# Reading the interface of a minibinder against a STAS/SEC14 protein

The surface this binder covers is made of helices and adjoining loops, with nonpolar side chains lying among polar and charged ones. It belongs to the target, a STAS/SEC14 domain-containing protein from Aquimarina. The binder is a helical minibinder of 77 residues.

Target sequence: MIATYDLDFCHIQIYNDYLVVTMNEGITVVPEHQNIMPGLVEQHFKNKPFVYISNRIHSYSVNPTTHLKSSKIENLIGIAVVSDNTLQKNQTKIEKAFFSKAFEYFTTMEEALQWKDSMIKNHSH

Starting binder sequence: SRRRREKRRRFIRIVRLDLLYVQIQRYGNDNPVPDELFERFLEYLREHGIDYENFEEDEEDVQAIIEAAEEFLRSQQ

In silico complex, binder last:
């Protein structure tokens, strides 16, 4: 783990080729929450591919317009959602339609990290 | 044309997904949206000036559909 951030709405853990974001209980994620990403990308992922892991251990929702904005981050190559909640699984099917790159749902962090490794390995530039 | 038909199909998919999103978020109902309800929502959108010909899949247009879905579903209570 390279760095951590505690923000008003989430906790962020930074690693070499991915980050893990845990949104606070009761948040509805909207595009404005993604305003933090350009700074994080410049500081931690400049000129290299990375994966965003959404660790959904709390009850919250994601407005689908958020992923239209996330799609514009050039070196973000995939989003993984981690949750064992069936409602979250169904919500991520909706979210996937609004993200232009790889988007997958997992019930465990271990599976998400294996997928992240595969995504980084297969990325050819 | 093929391009117009593809745009219409994409719009239909987005509208159904946005209606389902609101159904889940406001009412906790993750069942598929019934076809009759969906067709009435499409008519509601047309009456409010939203159809596939003026829809760009950007944040503003998708948010407008979400807000329309909130009002529409509230009226079905």
């Amino acid at each position: 783990m390279i760095a951590t951030y505690d923000l008003d709405f989430c906790h962020i853990q930074i690693y070499n080729d991915y980050l893990v974001v845990t949104m606070n209980e009761g948040i509805t994620v909207v595009p404005e929450h993604q305003n933090i990403m350009p700074g994080l990308v410049e500081q931690h992922f400049k000129n290299k591919p990375f994966v965003y892991i959404s660790n959904r251990i709390h009850s919250y929702s994601v407005n689908p317009t958020t992923h239209l904005k996330s799609s514009k981050i050039e070196n973000l190559i995939g989003i993984a959602v981690v949750s064992d909640n069936t409602l979250q699984k169904n919500q991520t099917k909706i979210e996937k339609a609004f993200f232009s790159k790889a988007f997958e749902y997992f019930t465990t962090m271990e599976e998400a990290l294996q997928w992240k490794d595969s995504m980084i390995k297969n990325h050819s530039h | 044309s093929r391009r117009r038909r593809e745009k219409r199909r994409r719009f239909i998919r987005i509208v159904r997904l946005d209606l389902l999103y609101v159904q889940i978020q406001r009412y906790g109902n993750d069942n598929p949206v019934p076809d009759e309800l969906f067709e009435r929502f499409l008519e509601y959108l047309r009456e409010h000036g939203i159809d596939y010909e003026n829809f760009e899949e950007d944040e503003e247009d998708v948010q407008a559909i979400i807000e329309a879905a909130e009002e529409f579903l509230r009226s079905q209570q």

All structures and binding changes here come from computation, and none from laboratory measurement. Each mutant is built from, and compared with, the best design so far, called the reference. At first this is the starting binder.

## L17A

How would you describe the impact of L17A on binding? Strongly negative, according to the prediction. Leu17, in the binder's first helix, rests against target Ile94 and Phe98. With alanine, no reliable binding pose emerges. The methyl group is probably too short to cover these two nonpolar side chains. Leu17 stays.

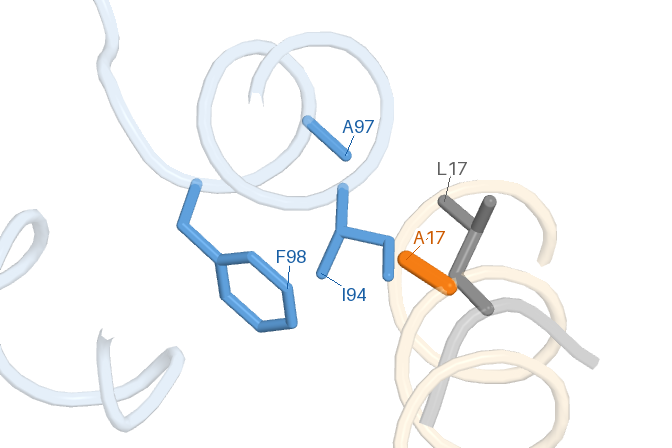
L17A beside target Ile94, Ala97 and Phe98, with the old side chain in gray, the new one in orange and target residues in blue. Each close-up shows one of several predicted models, with close polar atoms joined by dashes; the text follows the consensus of the predictions, so the two can differ.

## R10M

Does R10M make the binder bind the target better? No, predicted binding is far worse. From the first helix, binder Arg10 donates a hydrogen bond to the backbone of target Ala97. Methionine is also long, but has neither the charge nor a side-chain donor, which may be why this mutant cannot be placed with confidence. The reference is unchanged.

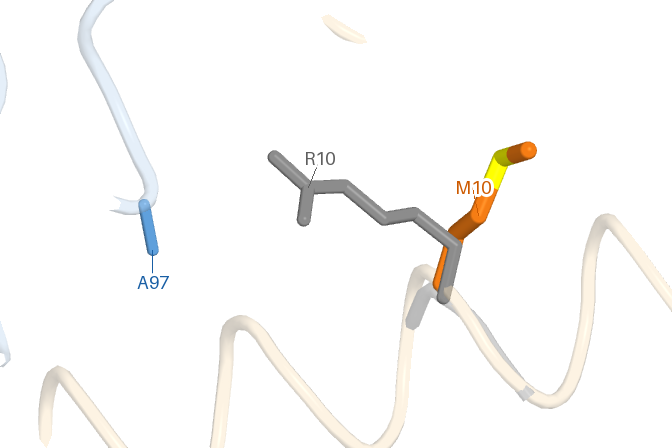
R10M near target Ala97, with the mutant laid onto the reference pose.

## L17Y

Would dropping L17Y mean missing a better binder? No, modelled binding declines sharply, so it can go. The binder's pose becomes uncertain once tyrosine replaces the leucine that meets target Ile94 and Phe98. Since both a smaller and a larger residue fare badly, the site seems to depend on leucine's size and shape.

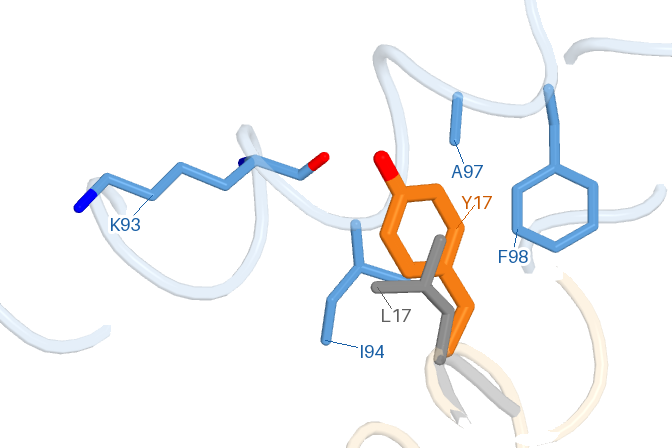
L17Y laid onto the reference pose, with target Lys93, Ile94, Ala97 and Phe98.

## L17S

Is L17S likely to hurt the interaction with the target? Yes, it is predicted to hurt badly. Serine is short and polar, a poor partner for target Ile94 and Phe98, and no dependable complex is found. It probably shares alanine's lack of reach while bringing a hydroxyl to a greasy surface. The binder keeps Leu17.

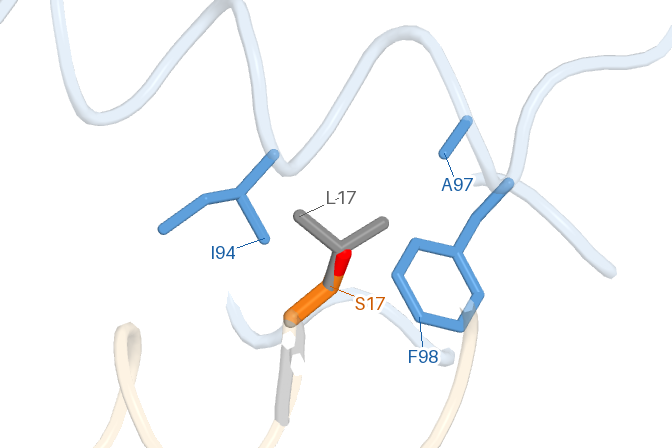
L17S with target Ile94, Ala97 and Phe98.

## I24H

What impact does I24H have on binding? A large negative one is predicted. Ile24, in the binder's first helix, sits against target Leu87 and Gln91, which histidine only grazes. Binder Asp30 also loses its contact with target Leu87 and its hydrogen bond to Asn90, and binder Glu59 leaves target Leu68. A flat, polar ring may fit poorly enough to shift the wider interface. Ile24 stays.

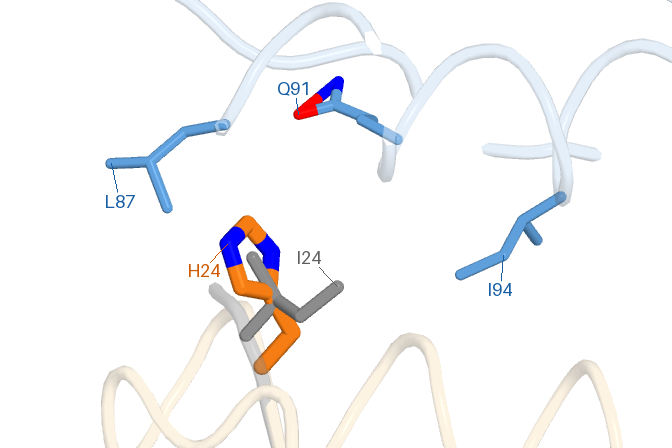
I24H with target Leu87, Gln91 and Ile94.

## Y21D

Does Y21D improve binding? No, computed binding falls steeply. Tyr21, in the binder's first helix, spans target Val62, Asn63, Pro64 and Ile94. The aspartate mutant has no trustworthy pose and is set aside. A short, charged group probably cannot replace the ring's broad surface, and would be costly to bury.

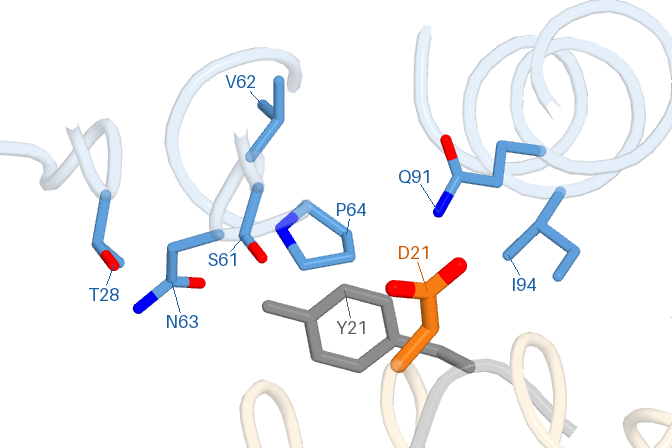
Y21D with target residues including Val62, Asn63, Pro64 and Ile94.

## E57L

Would leaving out E57L mean overlooking a better binder? Yes, it is predicted to bind better. Glu57, in a binder loop, only brushes target Leu68 and Ala97, whereas leucine settles against Leu68. This nonpolar pairing plausibly outweighs two losses: the hydrogen bond from binder Arg10 to target Ala97, and the contact of binder Glu59 with target Leu68. The E57L mutant becomes the reference.

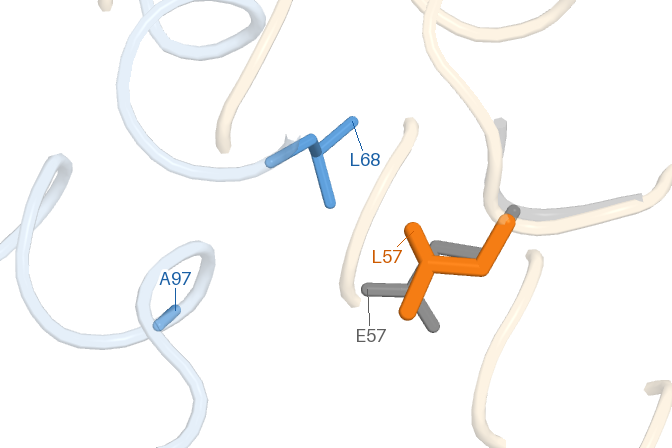
E57L with target Leu68 and Ala97.

## Q63N

Could you say whether Q63N is likely to harm the interaction? Yes, the expected harm is large. Gln63, in the binder's third helix, hydrogen-bonds to target Asn63. The substitution keeps the amide but shortens its reach by one carbon, leaving only glancing contact with target Asn63 and Thr65. Binder Leu17 also loses target Phe98, and binder Ile66 loses target Pro64. Length appears to matter here, and Gln63 stays.

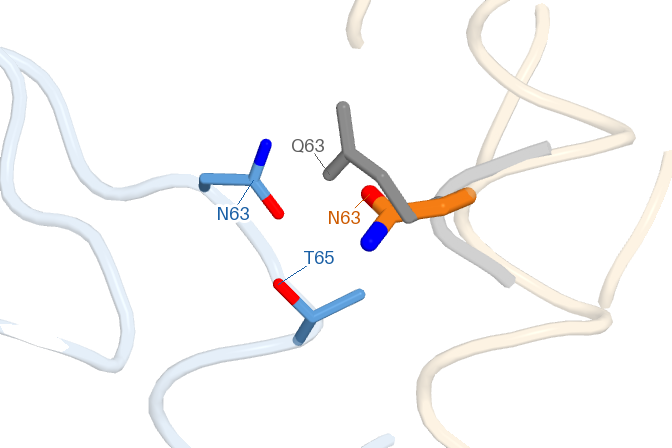
Binder substitution Q63N with target Asn63 and Thr65.

## E43A

How would you rate the effect of E43A on binding? Negligible, as modelled. Position 43 lies in the binder's second helix, and neither glutamate nor alanine makes lasting contact with the target, which probably explains the indifference. The substitution is not carried forward.

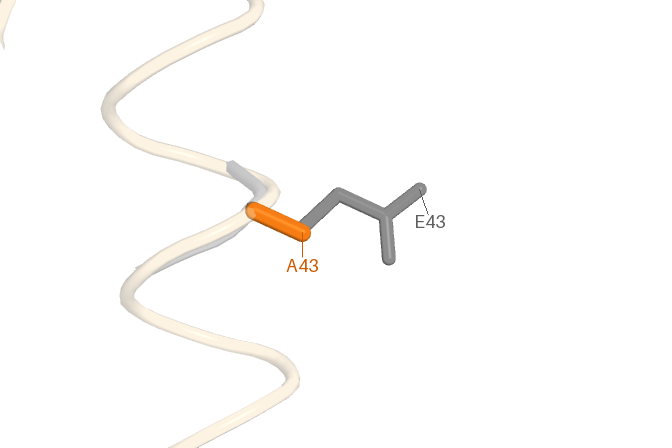
E43A, with no target residue close enough to be drawn.

## Q63L

Does the binder hold the target better with Q63L? No, it is predicted to bind far worse. Leucine's side chain cannot make glutamine's hydrogen bond to target Asn63, and the pose is left in doubt. Together with Q63N, this suggests that the position needs both a polar group and enough reach. The reference stands.

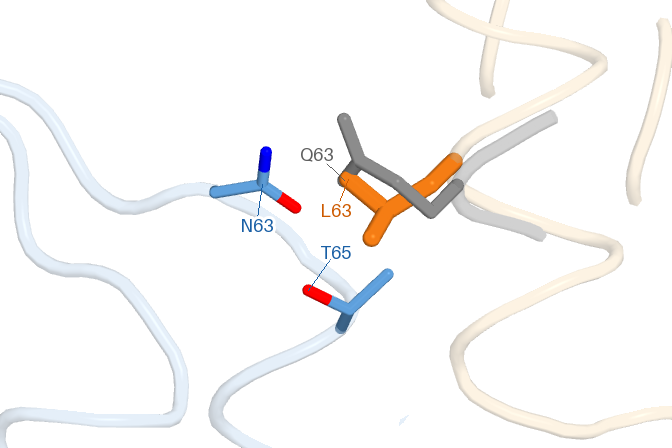
Binder substitution Q63L with target Asn63 and Thr65.

## I66T

Would discarding I66T cost us a better binder? No, predicted binding drops a long way. Ile66, in the binder's third helix, lies against the ring of target Pro64, while the threonine mutant has no convincing placement. Threonine is also branched, but is smaller and carries a hydroxyl, so it probably covers the proline less well. Ile66 stays.

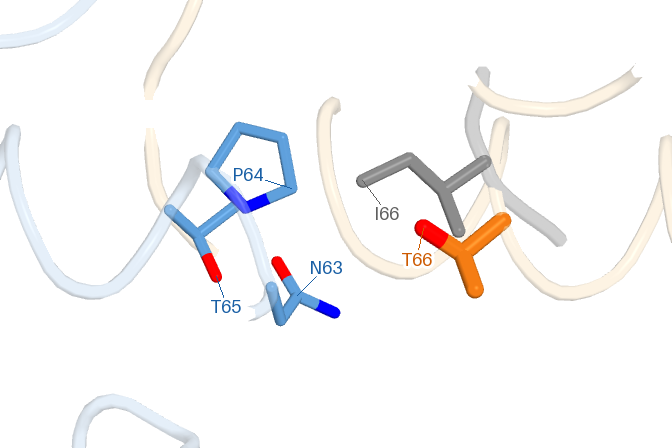
I66T laid onto the reference pose, with target Asn63, Pro64 and Thr65.

## E59K

Should we expect E59K to hurt the interaction? Yes, the computed loss is large. In the current reference, Glu59 of the binder's third helix touches target Pro31 and Lys69 and forms a salt bridge with Lys72. Lysine keeps the Pro31 contact but pairs with target Glu32 instead. The new bridge apparently cannot make up for losing the old one and bringing positive charge near two target lysines. Glu59 stays.

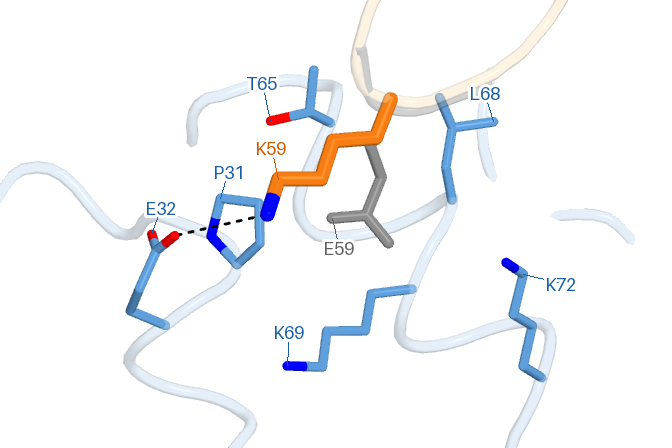
E59K with target residues including Pro31, Glu32, Lys69 and Lys72.

## Y21A

How does Y21A affect binding? Very unfavorably, by prediction. Alanine removes the binder ring that lies across target Val62, Asn63, Pro64 and Ile94, and no clear pose remains. As alanine adds no charge, losing the tyrosine side chain seems damaging in itself. The mutant is not kept.

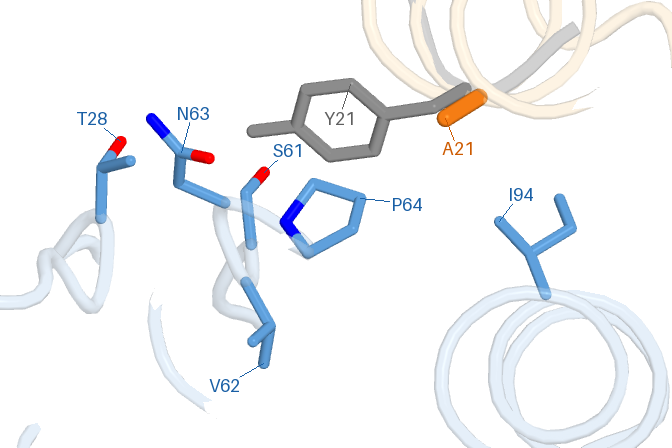
Y21A with target Thr28, Ser61, Val62, Asn63, Pro64 and Ile94.

## Q25D

Does Q25D strengthen binding? No, modelled binding is much weaker. Gln25, in the binder's first helix, hydrogen-bonds to target Thr28 in the reference, though its partner in the starting design is target Ser61. Aspartate is shorter, negatively charged and lacks a side-chain donor, and any of these could explain the mutant's uncertain pose. Gln25 stays.

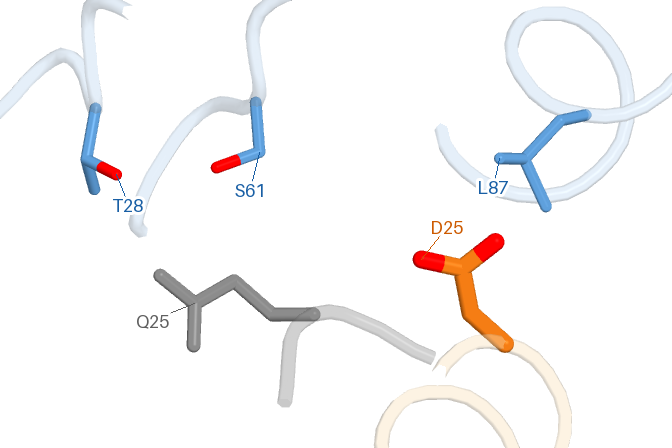
Q25D laid onto the reference pose, with target Thr28, Ser61 and Leu87.

## Y21R

Would skipping Y21R mean passing over a better binder? No, it is expected to bind far worse. Tyrosine's contacts with target Val62, Asn63, Pro64 and Ile94 give way to an unreliable pose. Arginine is large but flexible and charged, so bulk alone appears not to replace the ring. The binder keeps Tyr21.

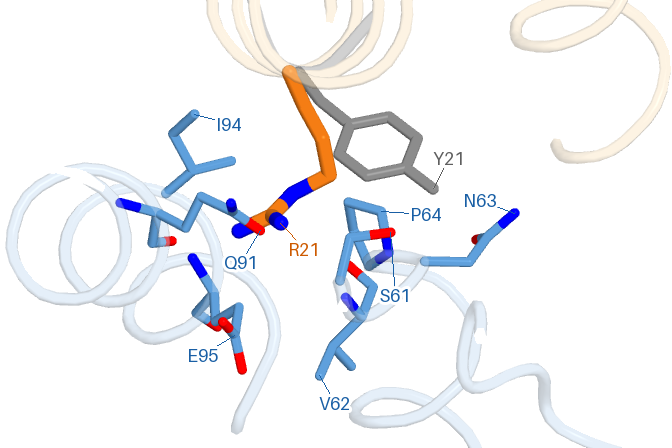
Y21R laid onto the reference pose, with target residues including Val62, Asn63, Pro64, Ile94 and Glu95.

## L20F

Is L20F likely to damage the interaction? Yes, severely so in the prediction. Leu20, in the binder's first helix, contacts target Ile94, and phenylalanine does too, but binder Gln25 loses its hydrogen bond to target Thr28. The larger ring may nudge the helix out of position, although the local contact alone does not explain so large a drop. The reference is unchanged.

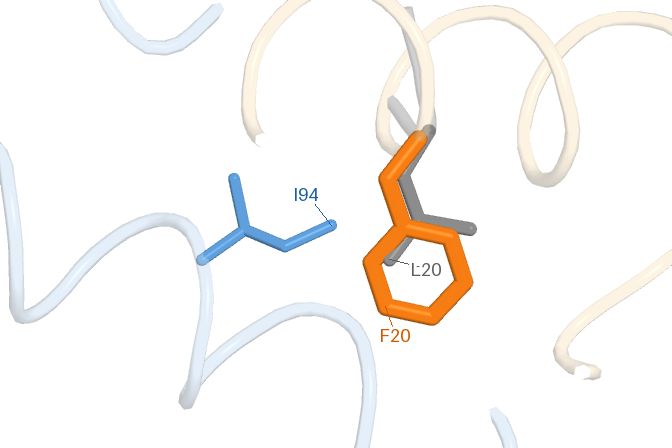
L20F with target Ile94.

## Y21I

How would you describe the effect of Y21I? Heavily negative, as computed. Isoleucine is nonpolar, yet it yields no credible pose in place of tyrosine's fit against target Val62, Asn63, Pro64 and Ile94. With aspartate, alanine and arginine also failing, the likely requirement is tyrosine's broad, flat shape, though its hydroxyl is not tested separately. Tyr21 stays.

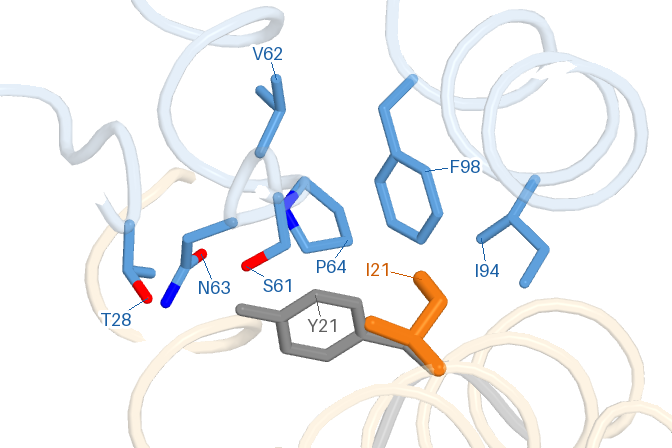
Y21I laid onto the reference pose, with target residues including Val62, Asn63, Pro64 and Ile94.

## L20A

Does L20A make the binder bind better? Yes, predicted binding goes up. Leucine rests on target Ile94, while alanine hardly reaches it, so the contacts do not explain the gain. Given the result with phenylalanine, less bulk may let the first helix seat more comfortably, and alanine's tendency to form helices could also help. L20A joins E57L in the reference.

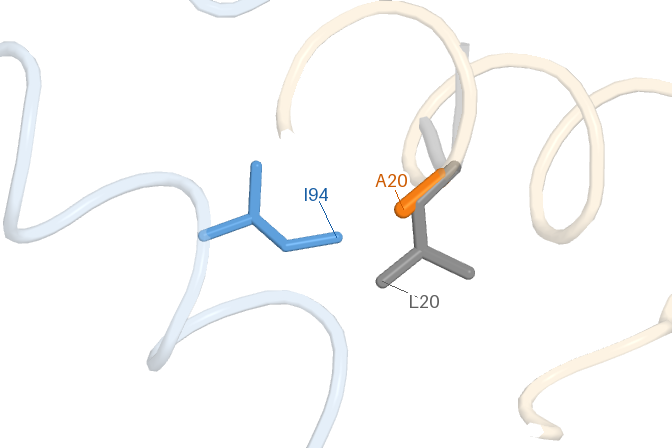
L20A with target Ile94.

## L20A/E57L and what the target wants

The best design overall carries L20A/E57L. It is predicted to bind far better than the starting binder, and its interface is modelled with confidence.

Final binder sequence: SRRRREKRRRFIRIVRLDLAYVQIQRYGNDNPVPDELFERFLEYLREHGIDYENFELDEEDVQAIIEAAEEFLRSQQ

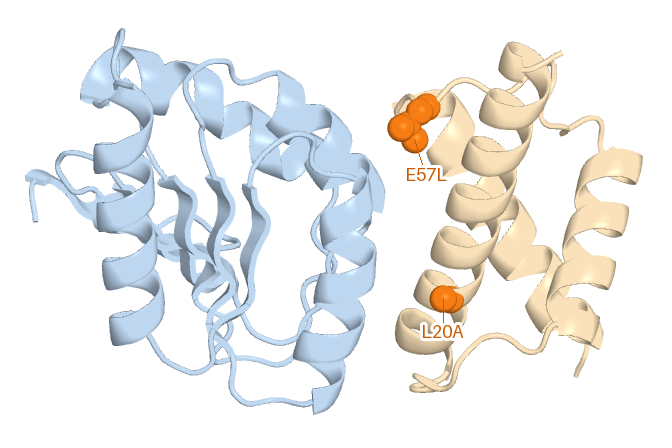
The final complex, with the target in pale blue, the binder in pale orange and the L20A/E57L side chains as orange spheres.

The predictions favor closely fitted side chains along the binder's first helix: a medium-sized nonpolar Leu17 against target Ile94 and Phe98, an aromatic Tyr21 across target Val62, Asn63, Pro64 and Ile94, and a branched Ile24 against target Leu87. Beside them, position 20 does best with a small alanine. Elsewhere, they favor nonpolar Leu57 against target Leu68 and Ile66 against target Pro64. Binder Ile14 and Val62 also touch target Phe98, though neither is tested by substitution.

Among the polar contacts, the predictions favor long, neutral amides at binder Gln25 and Gln63, which reach target Thr28 and Asn63 respectively, and an acidic Glu59 paired with target Lys72. Binder Asp30 adds an untested hydrogen bond to target Asn90. Arginine is preferred to methionine at binder position 10 in the starting design, although its hydrogen bond is absent from the final interface.

The predictions argue against shrinking or enlarging binder Leu17, replacing Tyr21, adding bulk at position 20, putting polar groups at 24 or 66, shortening the glutamines at 25 and 63 or removing their amides, and reversing the charge at 59.